Designing a minibinder against a bacterial DUF192 protein

The target is a bacterial protein containing a DUF192 domain. Its binding site is made largely of loops, with some helix and strand, and mixes aromatic and methionine side chains with charged ones.

The target sequence, which may be one domain of the protein: MTPPTGPRYLLATLLGTAIAATATATPAVIPLKLPSGKVLQTEVMVSDEDRQMGLMFRPSLPLDHGMLFIFEQPDFHAIWMKNCKFPIDIVWLDAQRKVVHVAPKVPPCEAEPCPVYQPLQRASFVVELSAGQAAREKAVVGSKLEFTLPPLR

The starting minibinder, 68 residues long: QVVPAPYSDMSSDEAALAQYLRDVDIAIRIYKRDGGSPEELRRDLAQLERDHEEGVARRRARDAAARQ

Predicted starting complex, target first:
Amino acid sequence: MTPPTGPRYLLATLLGTAIAATATATPAVIPLKLPSGKVLQTEVMVSDEDRQMGLMFRPSLPLDHGMLFIFEQPDFHAIWMKNCKFPIDIVWLDAQRKVVHVAPKVPPCEAEPCPVYQPLQRASFVVELSAGQAAREKAVVGSKLEFTLPPLR
Amino acid sequence: QVVPAPYSDMSSDEAALAQYLRDVDIAIRIYKRDGGSPEELRRDLAQLERDHEEGVARRRARDAAARQ
Repeated sequence: MTPPTGPRYLLATLLGTAIAATATATPAVIPLKLPSGKVLQTEVMVSDEDRQMGLMFRPSLPLDHGMLFIFEQPDFHAIWMKNCKFPIDIVWLDAQRKVVHVAPKVPPCEAEPCPVYQPLQRASFVVELSAGQAAREKAVVGSKLEFTLPPLR
Repeated sequence: QVVPAPYSDMSSDEAALAQYLRDVDIAIRIYKRDGGSPEELRRDLAQLERDHEEGVARRRARDAAARQ
């Protein structure tokens, strides 16, 4: 087997340089405190691209990690489990970071069209947690989560 | 993850292709980041291709039925 150096690798690295040219910043990670007092390392999804990516293709979500979606407008933000590999809890928060809706143990989408999950009240944030964690950590309707928003500009 | 608006805007093959290519890019980036096996990546890419083809077929069937 010829070693992976020389002109053949230059052709393969054209694909690699395309990947490098598409390099995007890793989302910010912030501490997020659940009503129980448990603190998660939480990835923050701000752009449309990041919010659409979410947990797609991830093999797992560690129990001390979460994902926070930030929206500029309160709305009945729709979430689905397209391209996901494990169940999660979906928690919708209003602008005061109070839980307004929980969808617990939401399974991966098995076949399109994917089921859509929405809150019964307008939300400004969505938090995604490991399945069952919302109940365990007391993130129930009416409770508050604590976090500091990262700089947006 | 958030449903893109408009999700039901499967109104063109171009929009569907753009979404498919975006999902492929995401899959590759996540497997590079997390160190997944090449076989897992191949399965994910094959599923994305099937989903794309099935979605196009469903939309074209709907469009044809709407013209009757």

All structures and binding outcomes here come from computation, and none has been measured.

At the start, the binder's N-terminal loop makes backbone hydrogen bonds with the target's Arg51, Ala78 and Trp80, and both binder helices touch the target's Phe57. Each step changes the binder and is compared with the reference, meaning the best design so far.

1. Is I30S harmful or helpful to the complex? Helpful, by prediction. In the binder's first helix, Ile30 rests against the target's Phe57 and Arg58. Serine keeps the Phe57 contact and hydrogen-bonds to the target's Asn83. The pose also shifts: the binder's Gln19 and Asp23 gain hydrogen bonds to the target's Gln52, while Asp23 loses its salt bridge to the target's Lys82. The benefit may come from the new hydroxyl or from this resettling. I30S is carried forward.

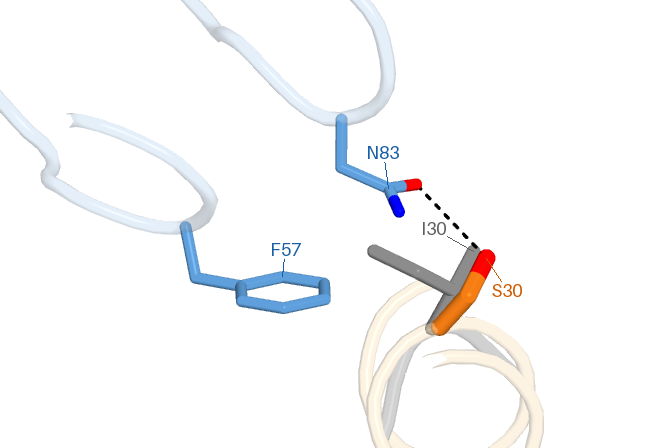
I30S beside target Phe57 and Asn83, with the old binder laid onto the new pose, the old side chain gray, the new one orange and target residues blue. The close-ups each come from a single predicted structure, whose polar contacts are dashed; the text goes by what most predictions agree on, which may be fewer bonds.

2. Does D63E leave binding intact? No, it severely impairs predicted binding. The binder's Asp63, in the second helix, has no lasting contact with the target, yet the glutamate variant cannot be placed with confidence. The contacts do not explain why one extra methylene costs so much, and the change is dropped.

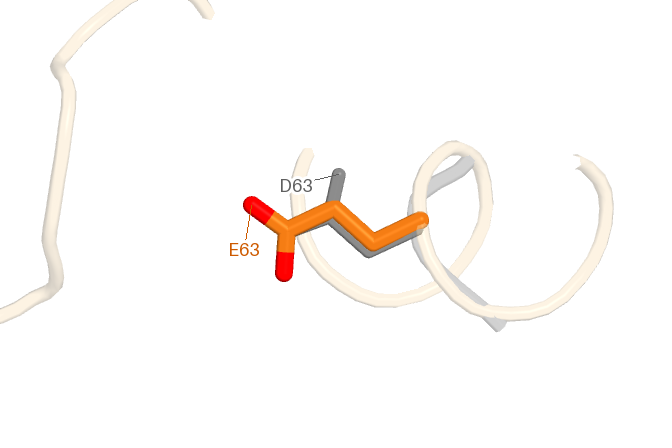
D63E, with the variant laid onto the earlier pose and no target residue near enough to draw.

3. We need a binder at least as good as the reference. Does D34N with E40D clear that bar? Yes, and it is predicted to surpass it by far. The binder's Asp34 has no steady partner, whereas Asn34 lies against the target's Arg58 and hydrogen-bonds to it. Position 40, in the second helix, stays out of contact. The pose shifts again, restoring the salt bridge from the binder's Asp23 to the target's Lys82. The new amide is a plausible contributor, but neither change is tested alone. Both are kept.

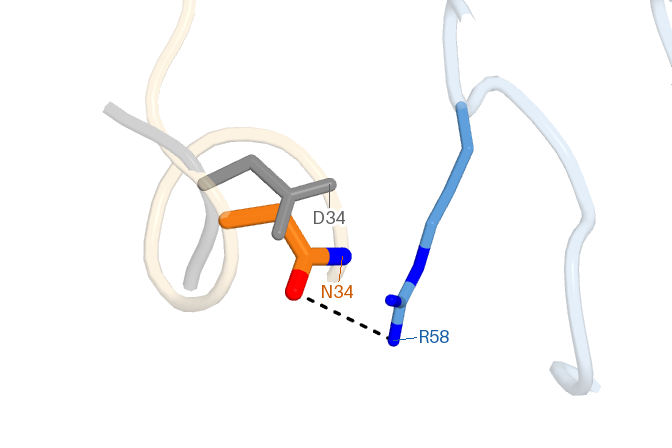
D34N beside target Arg58, with the old binder laid onto the new pose.

4. Does D23T represent an improvement in binding? No, a predicted regression. In the first helix, Asp23 pairs with the target's Lys82, although it also sits near the target's negative Glu112. Threonine gives up both charge interactions and touches the target's Phe57 instead. The salt bridge seems worth more than relief from the repulsion, and Asp23 stays.

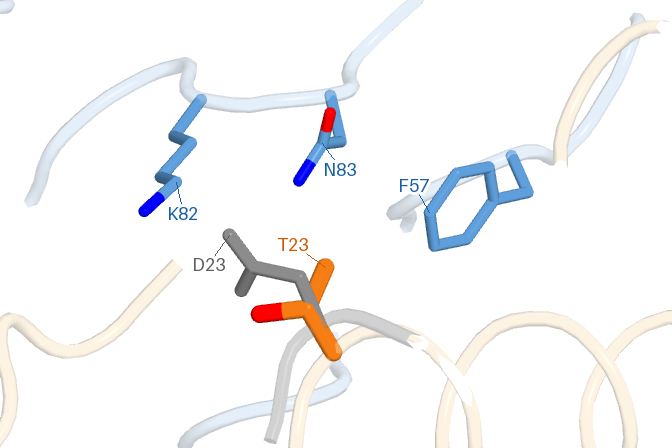
D23T with target Phe57, Lys82 and Asn83.

5. Does V2F leave the design binding better or worse than the reference? Neither; predicted binding looks about equal. In the N-terminal loop, Val2 nestles against the target's Arg51, Phe69 and Phe71. Phenylalanine loses Phe69 but keeps the others, along with the backbone hydrogen bond to Arg51, which may be why the larger ring is tolerated. The reference keeps valine.

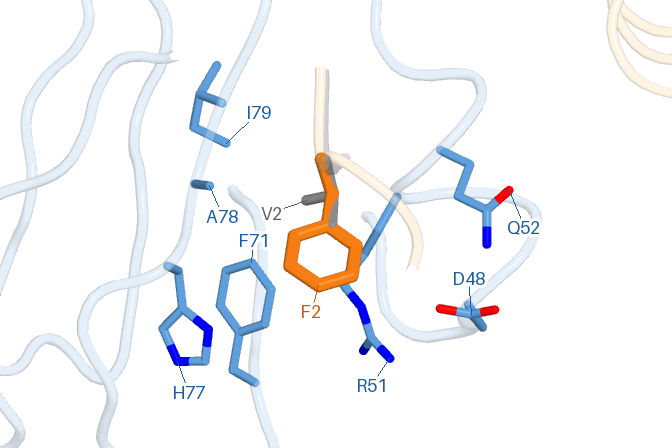
V2F among target Asp48, Arg51, Gln52, Phe71, His77, Ala78 and Ile79.

6. Are A18V and L48V together harmful or helpful? Helpful, as computed. Position 18, in the first helix, makes no steady contact either way, and in the second helix Val48 meets the target's Phe57 as leucine does. Elsewhere, the binder's Gln19 settles against the target's Trp80 and Lys82, and the binder's Asp23 adds packing with that lysine. The valines may subtly reseat the helices, though their shares cannot be separated. Both join the reference.

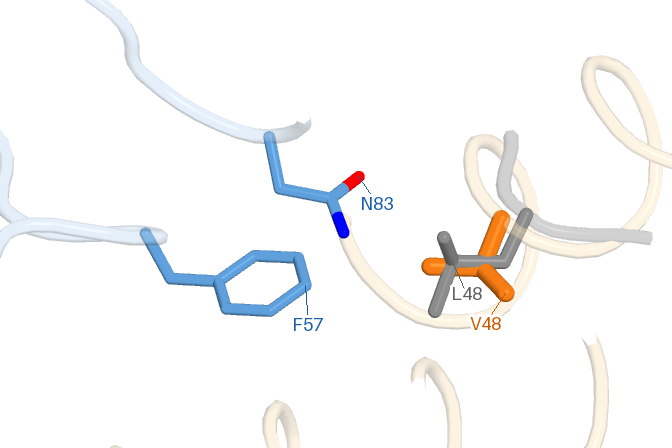
L48V with target Phe57 and Asn83.

7. Does S12N leave binding intact? Yes, predicted binding is essentially untouched. At the start of the first helix, one small polar side chain replaces another, and neither engages the target. The reference keeps Ser12.

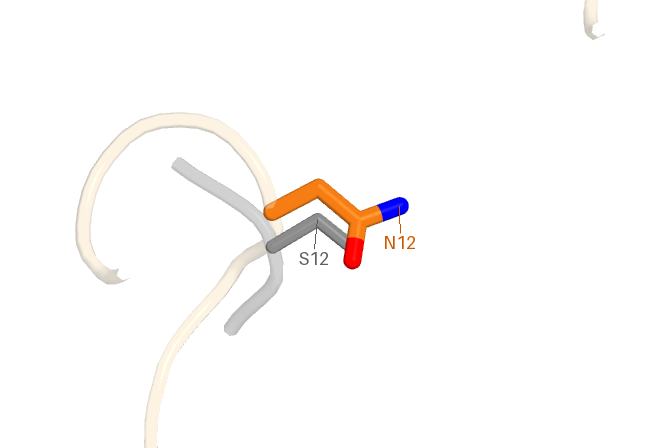
S12N, with no target residue close enough to show.

8. Does I26N with R29H at least match the reference? No, it is predicted to fall far short. In the first helix, Ile26 fits against the target's Gln52, Met53, Met56 and Phe57, while asparagine reaches only the methionines. His29 touches the target's Met53 as arginine does, and the binder's Arg22 loses its hydrogen bond to Gln52. A polar amide probably suits this greasy patch poorly, but the histidine may share the blame. Neither is kept.

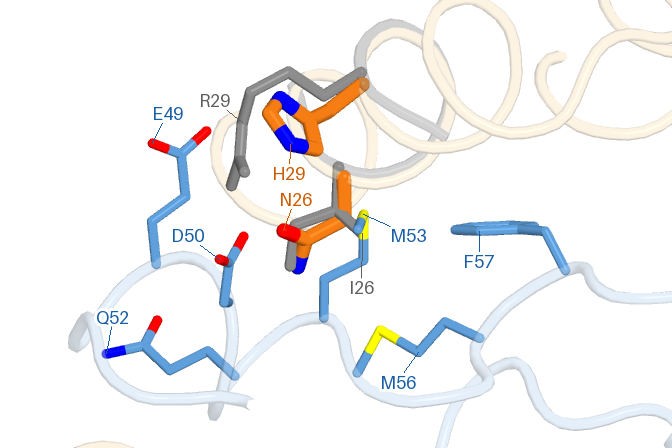
I26N and R29H with target Glu49, Asp50, Gln52, Met53, Met56 and Phe57.

9. Do V3Y, S30I and V48Q together improve binding? No, the prediction is a large regression. In the reference, Val3 lies against the target's Ala78, Ile79, Trp80 and Val116, while the binder's Ser30 and Val48 both touch the target's Phe57. The variant has no reliable placement, so there are no new contacts to read, and this step cannot single out a cause. All three changes are dropped.

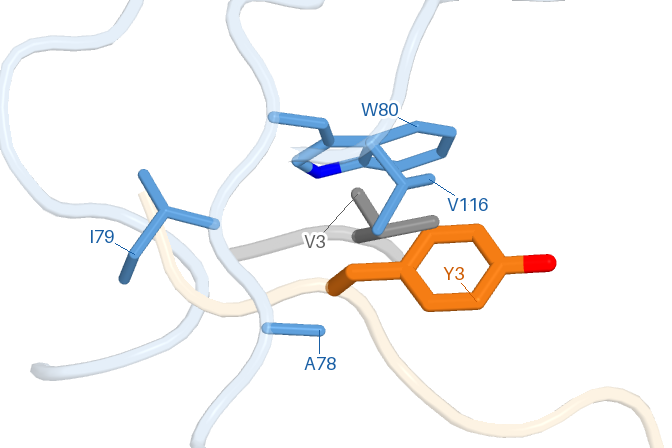
V3Y with target Ala78, Ile79, Trp80 and Val116.

10. Do Q1I and V2H leave binding better or worse? Worse, in the model. The binder's Gln1 tucks against the target's Met53 to Met56 and Cys84, hydrogen-bonding to the target's Glu128 and the backbones of Leu55 and Trp80. Ile1 only grazes the target's Gln52. His2 loses valine's backbone bond and aromatic neighbours, merely brushing the target's Asp48 and Gln52. The tip of the loop appears to come loose, and the pair is discarded.

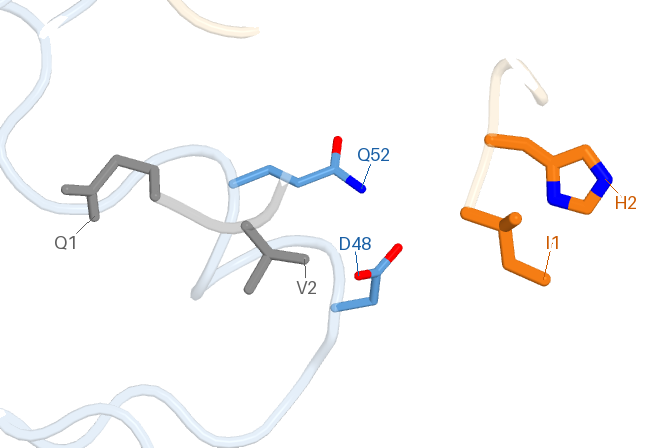
Q1I and V2H near target Asp48 and Gln52, with the old binder laid onto the new pose.

11. Is V3Y alone harmful or helpful? Neither; it is predicted to be roughly neutral. Tyrosine keeps valine's backbone hydrogen bond to the target's Ala78 and its contacts with Ala78, Trp80 and Val116, losing only Ile79. This loop position apparently has room for a ring, so V3Y by itself does not account for step 9. Valine stays.

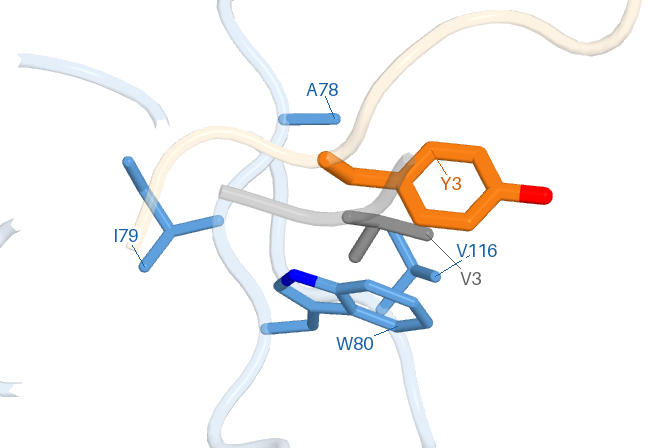
V3Y beside target Ala78, Ile79, Trp80 and Val116.

12. Do R33M and V48I leave binding intact? No, they greatly impair modelled binding. In the first helix, Arg33 makes a salt bridge with the target's Asp50, a hydrogen bond to its Ala25 backbone and a contact with its Pro27. Methionine touches the target's Pro27 and Met53 but supplies neither polar link. Ile48 still meets the target's Phe57, yet the packing gained in step 6 disappears. Either loss could matter, and neither change is kept.

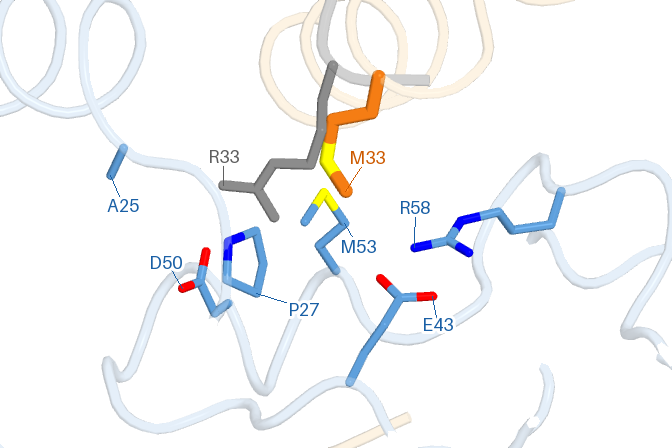
R33M with target Ala25, Pro27, Glu43, Asp50, Met53 and Arg58.

13. Does S12P with D51S clear the bar set by the reference? No, its predicted binding falls far short. Pro12, like serine, stays off the target. In the second helix, Asp51 skims the target's Asn83, and Ser51 skims its Glu112. Elsewhere, the binder's Gln19 leaves the target's Trp80, and the binder's Asp23 loses a hydrogen bond to Asn83. Proline may disturb the start of the first helix, but the direct contacts explain little. Both changes are dropped.

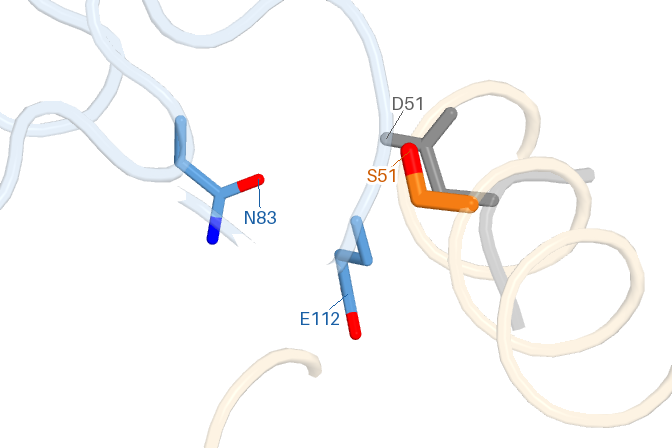
D51S with target Asn83 and Glu112.

14. Does Q19W with S30F represent an improvement? No; predicted binding is neither better nor worse. In the first helix, Trp19 keeps glutamine's contact with the target's Trp80 but loses Lys82. Phe30 extends serine's contact with the target's Phe57 to Met53 and Arg58, while the binder's Arg29 and Asn34 lose their packing with those same residues. Gains and losses may cancel, and the reference stands.

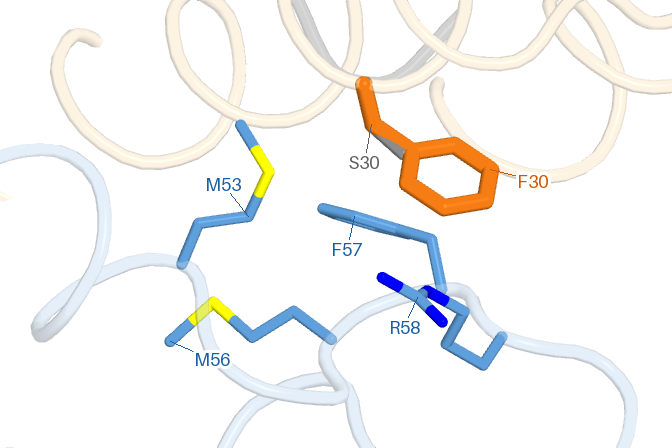
S30F with target Met53, Met56, Phe57 and Arg58, the old binder laid onto the new pose.

15. Do S11T, A15N and R50I leave binding better or worse? Better, according to the prediction. They sit in the binder's opening loop, first helix and second helix respectively, and none holds a target contact before or after. An effect on the binder's own fold is possible, but the contacts do not explain the gain. All three are carried forward.

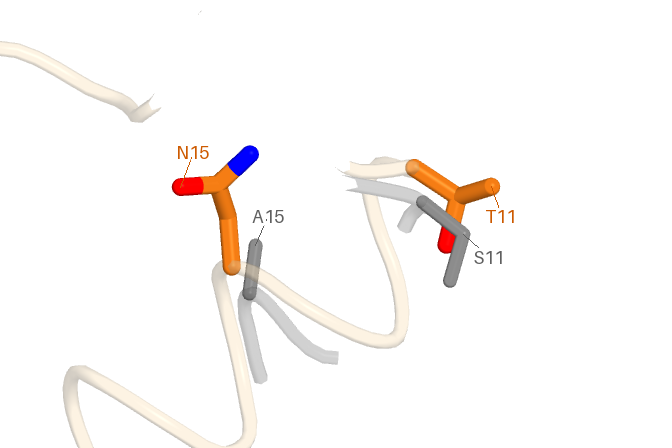
S11T and A15N, with no target residue near enough to draw.

16. Are R22N, A27M and R29F together harmful or helpful? Very harmful, as modelled. All lie in the first helix and keep their target partners: Asn22 hydrogen-bonds to Gln52, Met27 touches Phe57, and Phe29 touches Met53 while adding the target's Thr24 and Glu49. However, the binder's Gln19, Asp23 and Ile26 lose their respective links to the target's Trp80, Asn83 and Met56. The new side chains may nudge the helix out of its fit. None is kept.

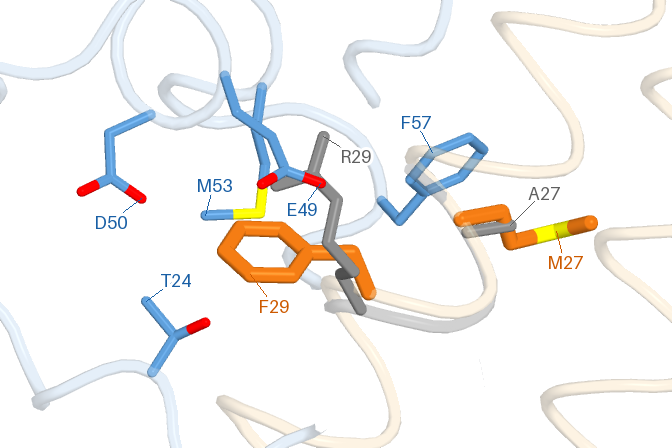
R29F and A27M with target Thr24, Glu49, Asp50, Met53 and Phe57.

17. Do N34D and R58V leave binding intact? No, they are predicted to impair it badly. Asp34 scarcely reaches the target's Arg58, on which Asn34 rests. The binder's own Arg58, in the second helix, touches the target's Ala111 and hydrogen-bonds to its Glu112 backbone, whereas valine meets only the target's Pro113. The binder's Arg33 also loses its salt bridge to the target's Asp50. Lost polar links are a likely cause, though the two changes cannot be separated. Both are dropped.

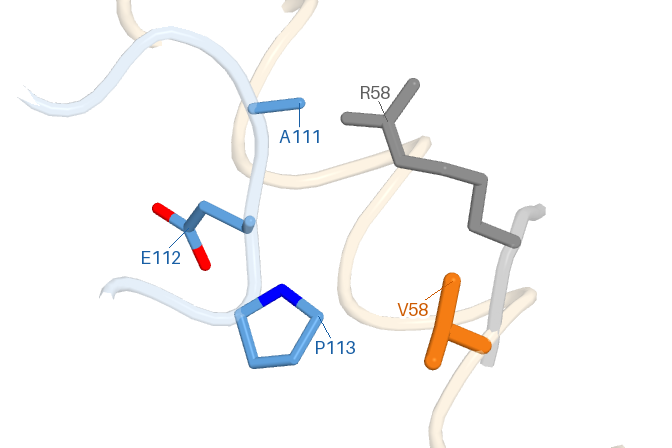
The binder's R58V with target Ala111, Glu112 and Pro113.

The best design overall comes from step 15. It carries S11T, A15N, A18V, I30S, D34N, E40D, L48V and R50I, has a confidently modelled interface, and is predicted to bind far better than the start.

Its sequence: QVVPAPYSDMTSDENALVQYLRDVDIAIRSYKRNGGSPEDLRRDLAQVEIDHEEGVARRRARDAAARQ

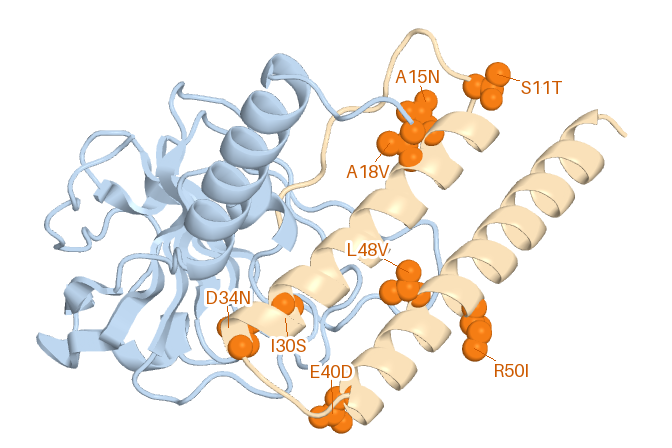
The whole final complex, with the target pale blue, the binder pale orange and side chains that differ from the start as orange spheres.

What, then, does this target want from a binder? The predictions favor an N-terminal loop that pairs its backbone with the target's Arg51, Ala78 and Trp80, with glutamine first and hydrophobic residues second and third. Valine serves at both, and Phe2 or Tyr3 does about as well. Around the target's Met53, Met56 and Phe57, they favor the binder's nonpolar Ile26, Ala27 and Val48. At position 30, serine fares better than isoleucine, though phenylalanine is tolerated alongside Q19W.

Around that patch, the favored design has polar partners: its Asp23, Arg33 and Asp44 make salt bridges with the target's Lys82, Asp50 and Lys85, its Asn34 meets the target's Arg58, and its own Arg58 reaches the target's Glu112 backbone. Of these, only Asp23 is tested alone. The predictions argue against removing such links, making the hydrophobic patch more polar or disturbing the loop's tip, although most of that evidence comes from combined changes. They also favor keeping Asp63 and the trio of Thr11, Asn15 and Ile50, binder residues with no steady hold on the target at all.